Mutations in a minibinder against a Stage 0 sporulation protein A homolog

The target was the Stage 0 sporulation protein A homolog from Eubacteriales.

Target sequence: MYRLLIVEDDNIIAGVVSEHLARWGYEVRCTEDFSKVLEDFIRFEPHLVLMDISLPFYNGYYWCAEIRKLSRTPVIFISSAGDNMNIVMAVNMGGDDFVAKPFDLEVLRAKIQALLRRTYAYNEQTSRISTGSKRSSTPWCLAGRPSTIPSGRNSS

Starting binder sequence: GLEEAKEAFDEAKEEFLEAKEEAMNGGSEQAVDEAHDNLKEALIAFYEVAKSLEGEEAEKAQEEMHDLMMDVFKLRALLNQ

Computed backbone of the complex, before any changes:
């Protein structure tokens, strides 16, 4: 069972997302103290983080950078119109994807499912390659692995 | 400092492994869960110290933080075994 951490200071959005994802079998936690996001990350040990950019104290980019000091856990940014987010910007800030408010809950769930599958299902197949490596091993160039996005275009 | 925080983490790790061994010999599973929580708190304390560092010390601390977090993740696999 995957653990999802939601870092969103709008309690209505956090609640709606939490209930939706829990219905689909995820273990979900919502941050309540936005000065202690990294403590929540360490204590909960999530497999994926939903990170709002506009947060009290420090923004979501700051917390993503702090998480990256500890792990490569997937991060999906939640952006608003004022955040000017796109996929290139999300990746440059250390994230893996984004959703723009307002967002469809099923689109969000599909993005979560795809990231979890890419991160953890493929990781089982490749974990032996990293064994025994000294200090020369893990350049971030591997982060450019191909997406599983379908090639067919569909406007609906 | 950072060295003291690392020693505290290593002590918490030893305490976790001792609790797990005792649980396998009829000891408390609750004690294992508490020891794992203490390990995570020791990592948080290490992080708070590391946050104030600069230069080479910051780079070494960041590498250690990643390794310590990997230890926390790996030891989680021993919970409920």
């Amino acid at each position: 069972m995957y653990r999802l951490l939601i870092v969103e200071d709008d309690n209505i959005i956090a609640g709606v997302v939490s209930e939706h994802l829990a219905r689909w079998g995820y273990e979900v936690r919502c941050t309540e103290d936005f000065s202690k996001v990294l403590e929540d990350f360490i204590r909960f040990e999530p497999h994926l983080v939903l990170m709002d950019i506009s947060l009290p104290f420090y923004n979501g980019y700051y917390w993503c950078a702090e998480i990256r000091k500890l792990s490569r856990t997937p991060v999906i940014f939640i952006s608003s119109a004022g955040d000017n987010m796109n996929i290139v910007m999300a990746v440059n800030m250390g994230g893996d994807d984004f959703v723009a408010k307002p967002f469809d809950l099923e689109v969000l769930r599909a993005k979560i499912q795809a990231l979890l599958r890419r991160t953890y299902a493929y990781n089982e197949q490749t974990s032996r390659i990293s064994t025994g490596s000294k200090r020369s091993s893990t350049p971030w160039c591997l982060a450019g692995r191909p997406s599983t996005i379908p090639s067919g275009r569909n406007s609906s | 400092g950072l060295e003291e925080a690392k020693e505290a983490f290593d002590e918490a790790k030893e305490e976790f492994l001792e609790a797990k061994e005792e649980a396998m010999n009829g000891g408390s599973e609750q004690a294992v869960d508490e020891a794992h929580d203490n390990l995570k708190e020791a990592l948080i304390a290490f992080y708070e110290v590391a946050k104030s560092l600069e230069g080479e010390e910051a780079e070494k601390a960041q590498e250690e933080m990643h390794d310590l977090m990997m230890d926390v993740f790996k030891l989680r696999a021993l919970l409920n075994q």

Each effect reflects how a modelled interface was rated, so structures and outcomes alike were computed, not measured.

1. The first candidate carried I44K+R76E. Binder Ile44, in helix 2, lay against target Glu39, Ile42 and Arg43, while binder Arg76, in helix 3, formed a salt bridge with target Glu45 and rested against the like-charged target Arg3. The candidate scored far below the starting design, which remained the parent sequence. It could not be placed reliably on the target. Either the loss of hydrophobic packing or the charge reversal could have been responsible.

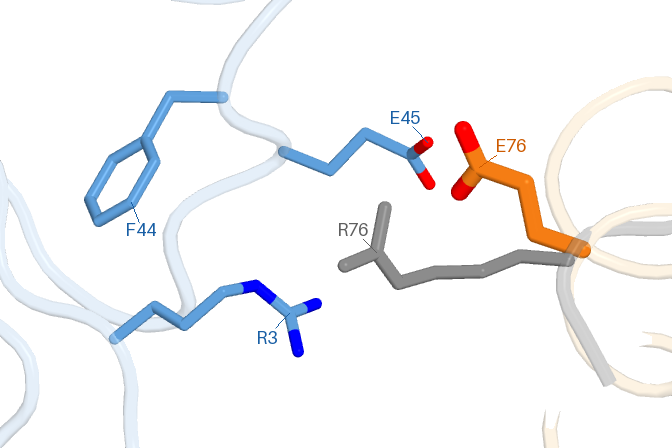
R76E near target Arg3, Phe44 and Glu45, with the candidate laid onto the parent's pose (old side chain gray, new one orange, target residues blue). These views use one predicted model apiece and draw its polar contacts as dashes; some don't hold up in repeat predictions, and the text doesn't count them.

2. V72I enlarged a helix 3 residue that only grazed target Glu45. This candidate was predicted to bind better and became the parent sequence. Ile72 made fuller contact with that glutamate, suggesting that its extra carbon filled a small gap.

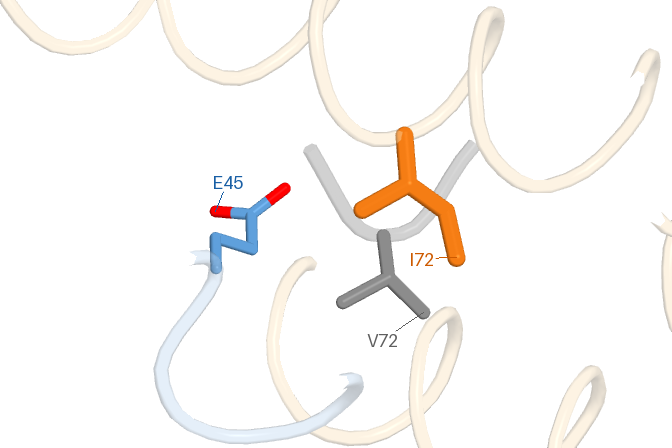
V72I beside target Glu45.

3. H66N+I72M+F73M altered three residues of helix 3. In the parent, binder His66 touched target Leu70 and Ile72 touched target Glu45, while Phe73, originally against that glutamate, now lay on target His47 and Trp140. The combination scored far below the parent sequence and was dropped. No dependable binding arrangement emerged, so the loss could not be traced to one mutation.

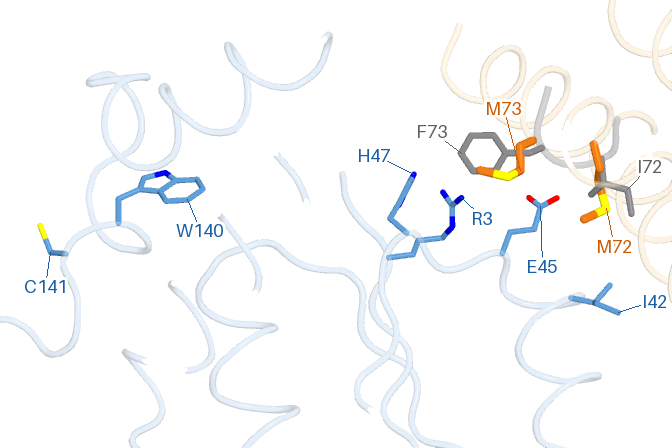
I72M+F73M with target Arg3, Ile42, Glu45, His47, Trp140 and Cys141.

4. F73M alone replaced the ring that lay on target His47 and Trp140. The candidate scored above the parent sequence and replaced it. Met73 only brushed target Glu45, and packing was lost between binder Met65 and target Leu70 and between binder Met69 and target Phe41, so the contacts did not explain the gain. The result implicated H66N, I72M or the combination of mutations in the previous loss.

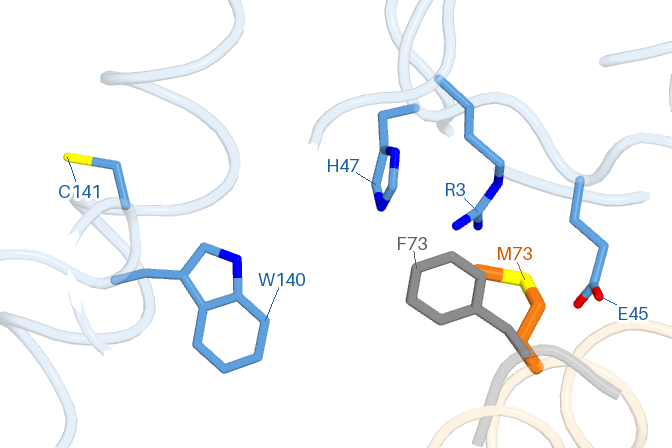
F73M with target Arg3, Glu45, His47, Trp140 and Cys141.

5. V32A+V49A+K51Q changed three helix 2 residues, none in consistent contact with the target. Predicted binding improved, and all three mutations were carried forward. Neither alanine engaged the target, while Gln51 lightly touched target Tyr62 and Glu66. This polar contact may have helped, as may an adjustment of the helix around the smaller alanines, but the contributions were not separated.

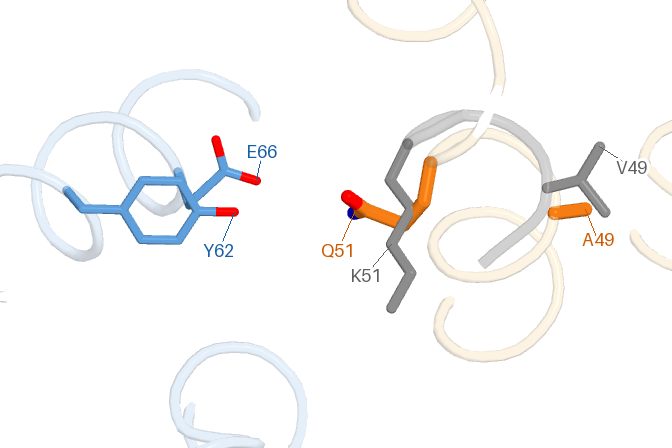
V49A+K51Q with target Tyr62 and Glu66.

6. H66R+M73H affected helix 3, where His66 rested on target Leu70 and Met73 skimmed target Glu45. Scoring above the parent sequence, this candidate took its place. Arg66 kept the leucine contact, His73 sat more firmly against the glutamate, and binder Tyr47 gained packing against target Glu66. A closer fit along both helices was a plausible reason, though neither mutation could be credited alone.

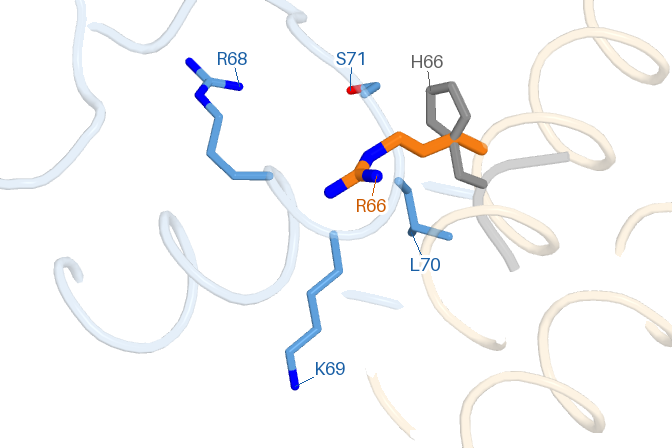
H66R with target Arg68, Lys69, Leu70 and Ser71.

7. L78I exchanged a helix 3 leucine that had no lasting target contact for its isomer. The candidate scored about level with the parent sequence, which was retained. Ile78 also stayed out of the interface, which probably explained the lack of effect.

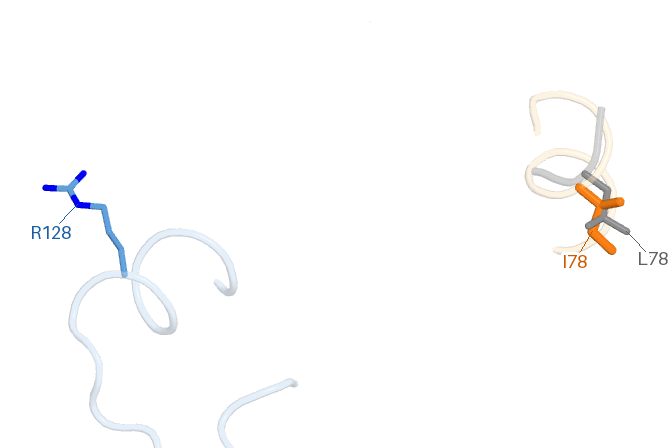
L78I shown with target Arg128.

8. M65E introduced a negative charge in helix 3, where Met65 was again lying against target Leu70. The candidate was predicted to bind worse and was not kept. Glu65 made only marginal contact with target Lys69 and Leu70 and formed no salt bridge with the lysine. It appeared to give up hydrophobic packing without a compensating charge pair.

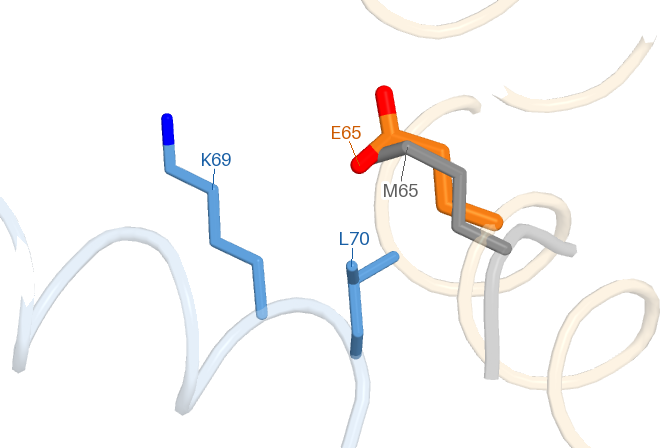
M65E beside target Lys69 and Leu70.

9. R76E was next made on its own, at the arginine that paired with target Glu45 and lay against target Arg3. It scored far below the parent sequence and was discarded. Glu76 formed a salt bridge with target Arg3 but remained against target Glu45, and binder Tyr47 lost its packing on target Glu66. Exchanging attraction to Glu45 for repulsion probably cost more than the new bridge returned. This mutation could also have accounted for the first candidate's loss, leaving the effect of I44K unknown.

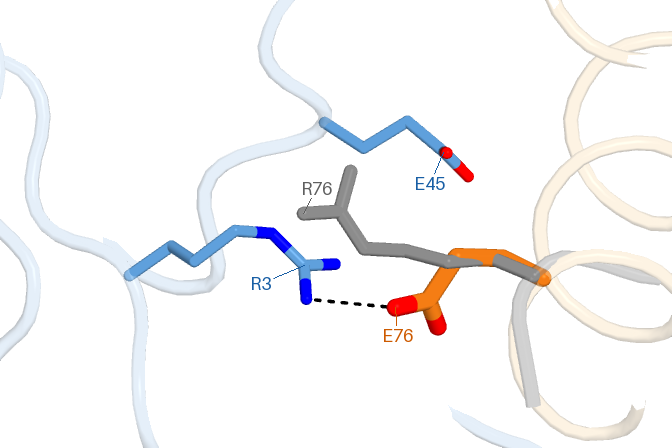
R76E with target Arg3 and Glu45, with the parent binder laid onto the new pose.

10. E41Q neutralized a helix 2 glutamate that formed a salt bridge with target Arg43. Predicted binding was essentially unchanged, and the parent sequence stood. Gln41 made a hydrogen bond to the same arginine, suggesting that a neutral polar partner sufficed there.

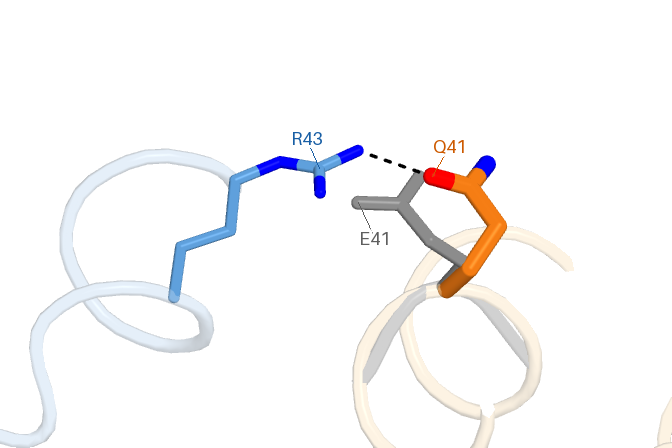
E41Q beside target Arg43, with the parent binder laid onto the new pose.

11. K40Y+E41D changed neighbors in helix 2. Binder Lys40 lay across target Ile42, Arg43 and Glu45, hydrogen bonding to the arginine's backbone and forming a salt bridge with the glutamate; binder Glu41 paired with target Arg43. The candidate scored below the parent sequence and was set aside. Tyr40 kept the packing and backbone bond but offered target Glu45 only a hydrogen bond, while Asp41 preserved its salt bridge. The lost charge pair at position 40 was the likelier cause, although the shorter aspartate could have contributed.

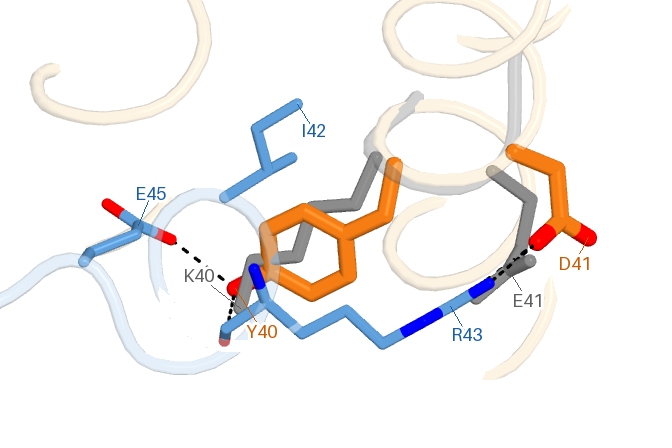
K40Y+E41D with target Ile42, Arg43 and Glu45.

12. I44S+Y47F+Q62Y spanned both contacting helices. Binder Ile44 covered target Glu39, Ile42 and Arg43; Tyr47 lay against target Leu38 and Glu66, hydrogen bonding to the latter; and Gln62 touched target Lys69. The candidate was predicted to bind far worse and was dropped. Its position on the target was uncertain. Shrinking the isoleucine, removing the tyrosine hydroxyl and adding bulk at position 62 were all possible causes.

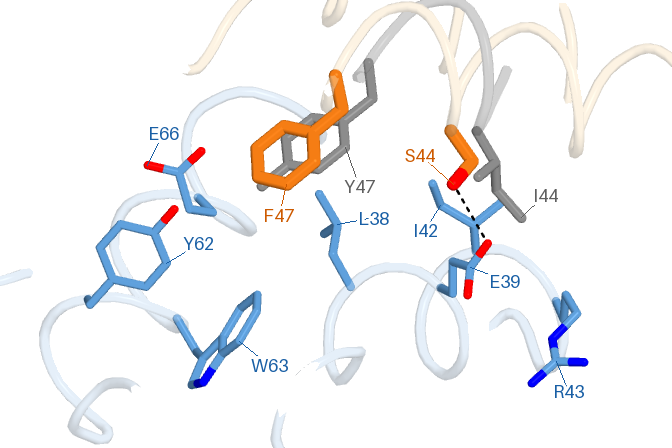
I44S+Y47F with target Leu38, Glu39, Ile42, Arg43, Tyr62, Trp63 and Glu66.

13. Y47Q+L78D replaced the helix 2 tyrosine that reached target Leu38 and Glu66, along with the noncontacting binder Leu78. The pair scored below the parent sequence and was not adopted. Gln47 still touched target Leu38 but lost both the packing and the hydrogen bond with target Glu66, and Asp78 made no regular contact. This pointed to position 47, without excluding an effect of aspartate on helix stability.

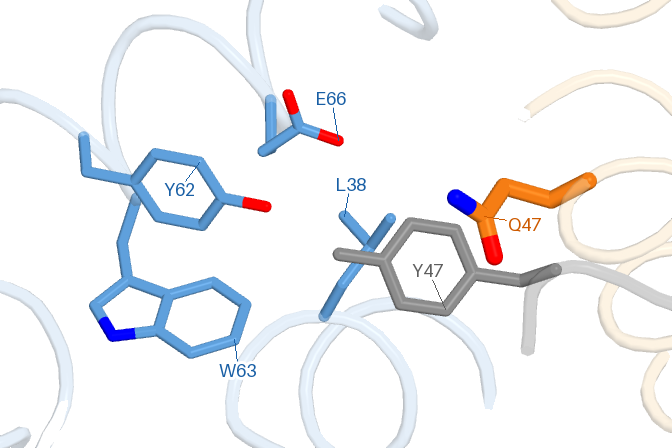
Y47Q with target Leu38, Tyr62, Trp63 and Glu66.

14. R76H+Q81W changed the arginine bridged to target Glu45 and the binder's terminal loop residue, which had no stable target contact. This candidate scored far below the parent sequence, which was kept. His76 scarcely reached target Glu45, and Trp81 found no steady partner. The binder shifted: its Tyr47 and Arg66 lost packing on target Glu66 and Leu70, respectively, while Tyr47 met target Glu39 and binder Glu48 paired with target Lys36. As with R76E, losing the bridge to target Glu45 was the probable cause, though R76H was not tested alone.

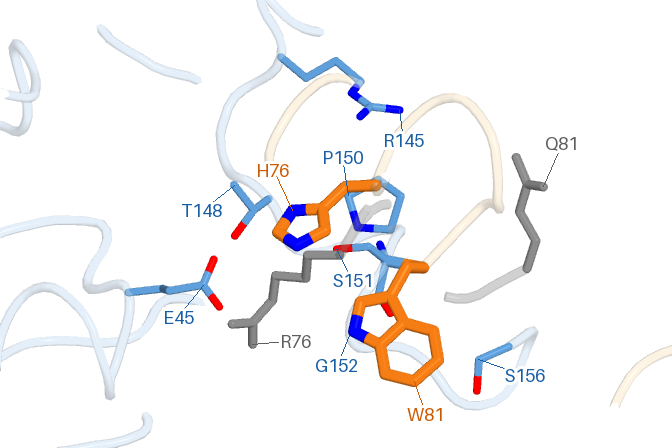
R76H+Q81W with target residues including Glu45, Arg145, Thr148 and Pro150, with the parent binder laid onto the new pose.

15. L78T placed a small polar residue at a helix 3 position that lay outside the interface. The candidate scored about the same as the parent sequence and was not carried forward. Thr78 likewise made no persistent contact, consistent with a position that contributed little to predicted binding.

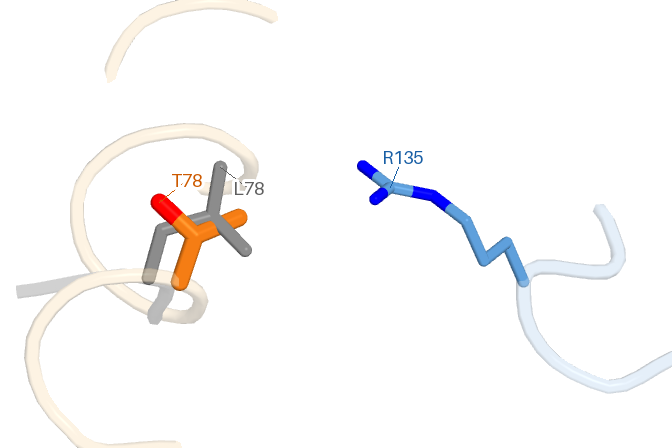
L78T shown with target Arg135, with the parent binder laid onto the new pose.

16. Y47M substituted a flexible, nonpolar side chain for the tyrosine that contacted target Leu38 and hydrogen bonded to target Glu66. It was predicted to bind worse, leaving the parent sequence in place. The binder moved, and Met47 lay against target Leu38 and Ile42 without engaging Glu66. Glutamine had lost the same glutamate contact, suggesting that tyrosine's rigid ring and terminal hydroxyl were what allowed it to reach both partners.

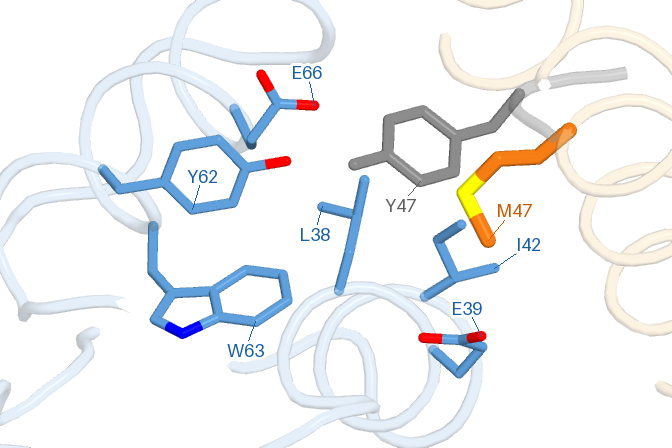
Y47M with target Leu38, Glu39, Ile42, Tyr62, Trp63 and Glu66.

The best design overall was candidate 6, which differed from the start by V32A+V49A+K51Q+H66R+V72I+F73H. It scored far above the starting design, and its interface was predicted with confidence.

Final binder sequence: GLEEAKEAFDEAKEEFLEAKEEAMNGGSEQAADEAHDNLKEALIAFYEAAQSLEGEEAEKAQEEMRDLMMDIHKLRALLNQ

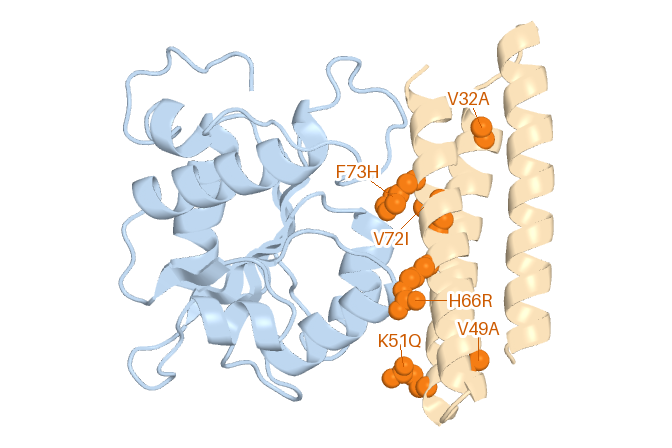
The whole final complex, with the target pale blue, the binder pale orange and side chains that differ from the start as orange spheres.

The predictions favored a binder that surrounded target Glu45 with positive charge and close packing. Binder Arg76 had the strongest support, with Lys40 a probable second anchor and Ile72 and His73 packed alongside. Isoleucine was preferred to valine at position 72, and phenylalanine was unnecessary at 73. Target Glu66 was best met by binder Tyr47, joined in the final model by a hydrogen bond from Gln51. Opposite target Arg43, either glutamate or glutamine served at binder position 41.

Between these polar sites, the favored models covered target Ile42 and Leu70 with the hydrophobic binder residues Leu43, Ile44, Met65 and Met69, of which only Met65 was tested alone. Binder position 78 tolerated isoleucine or threonine. The changes to avoid, according to the predictions, were removing the positive charges facing target Glu45, placing an acid against target Leu70, and replacing binder Tyr47 with a side chain that did not engage target Glu66.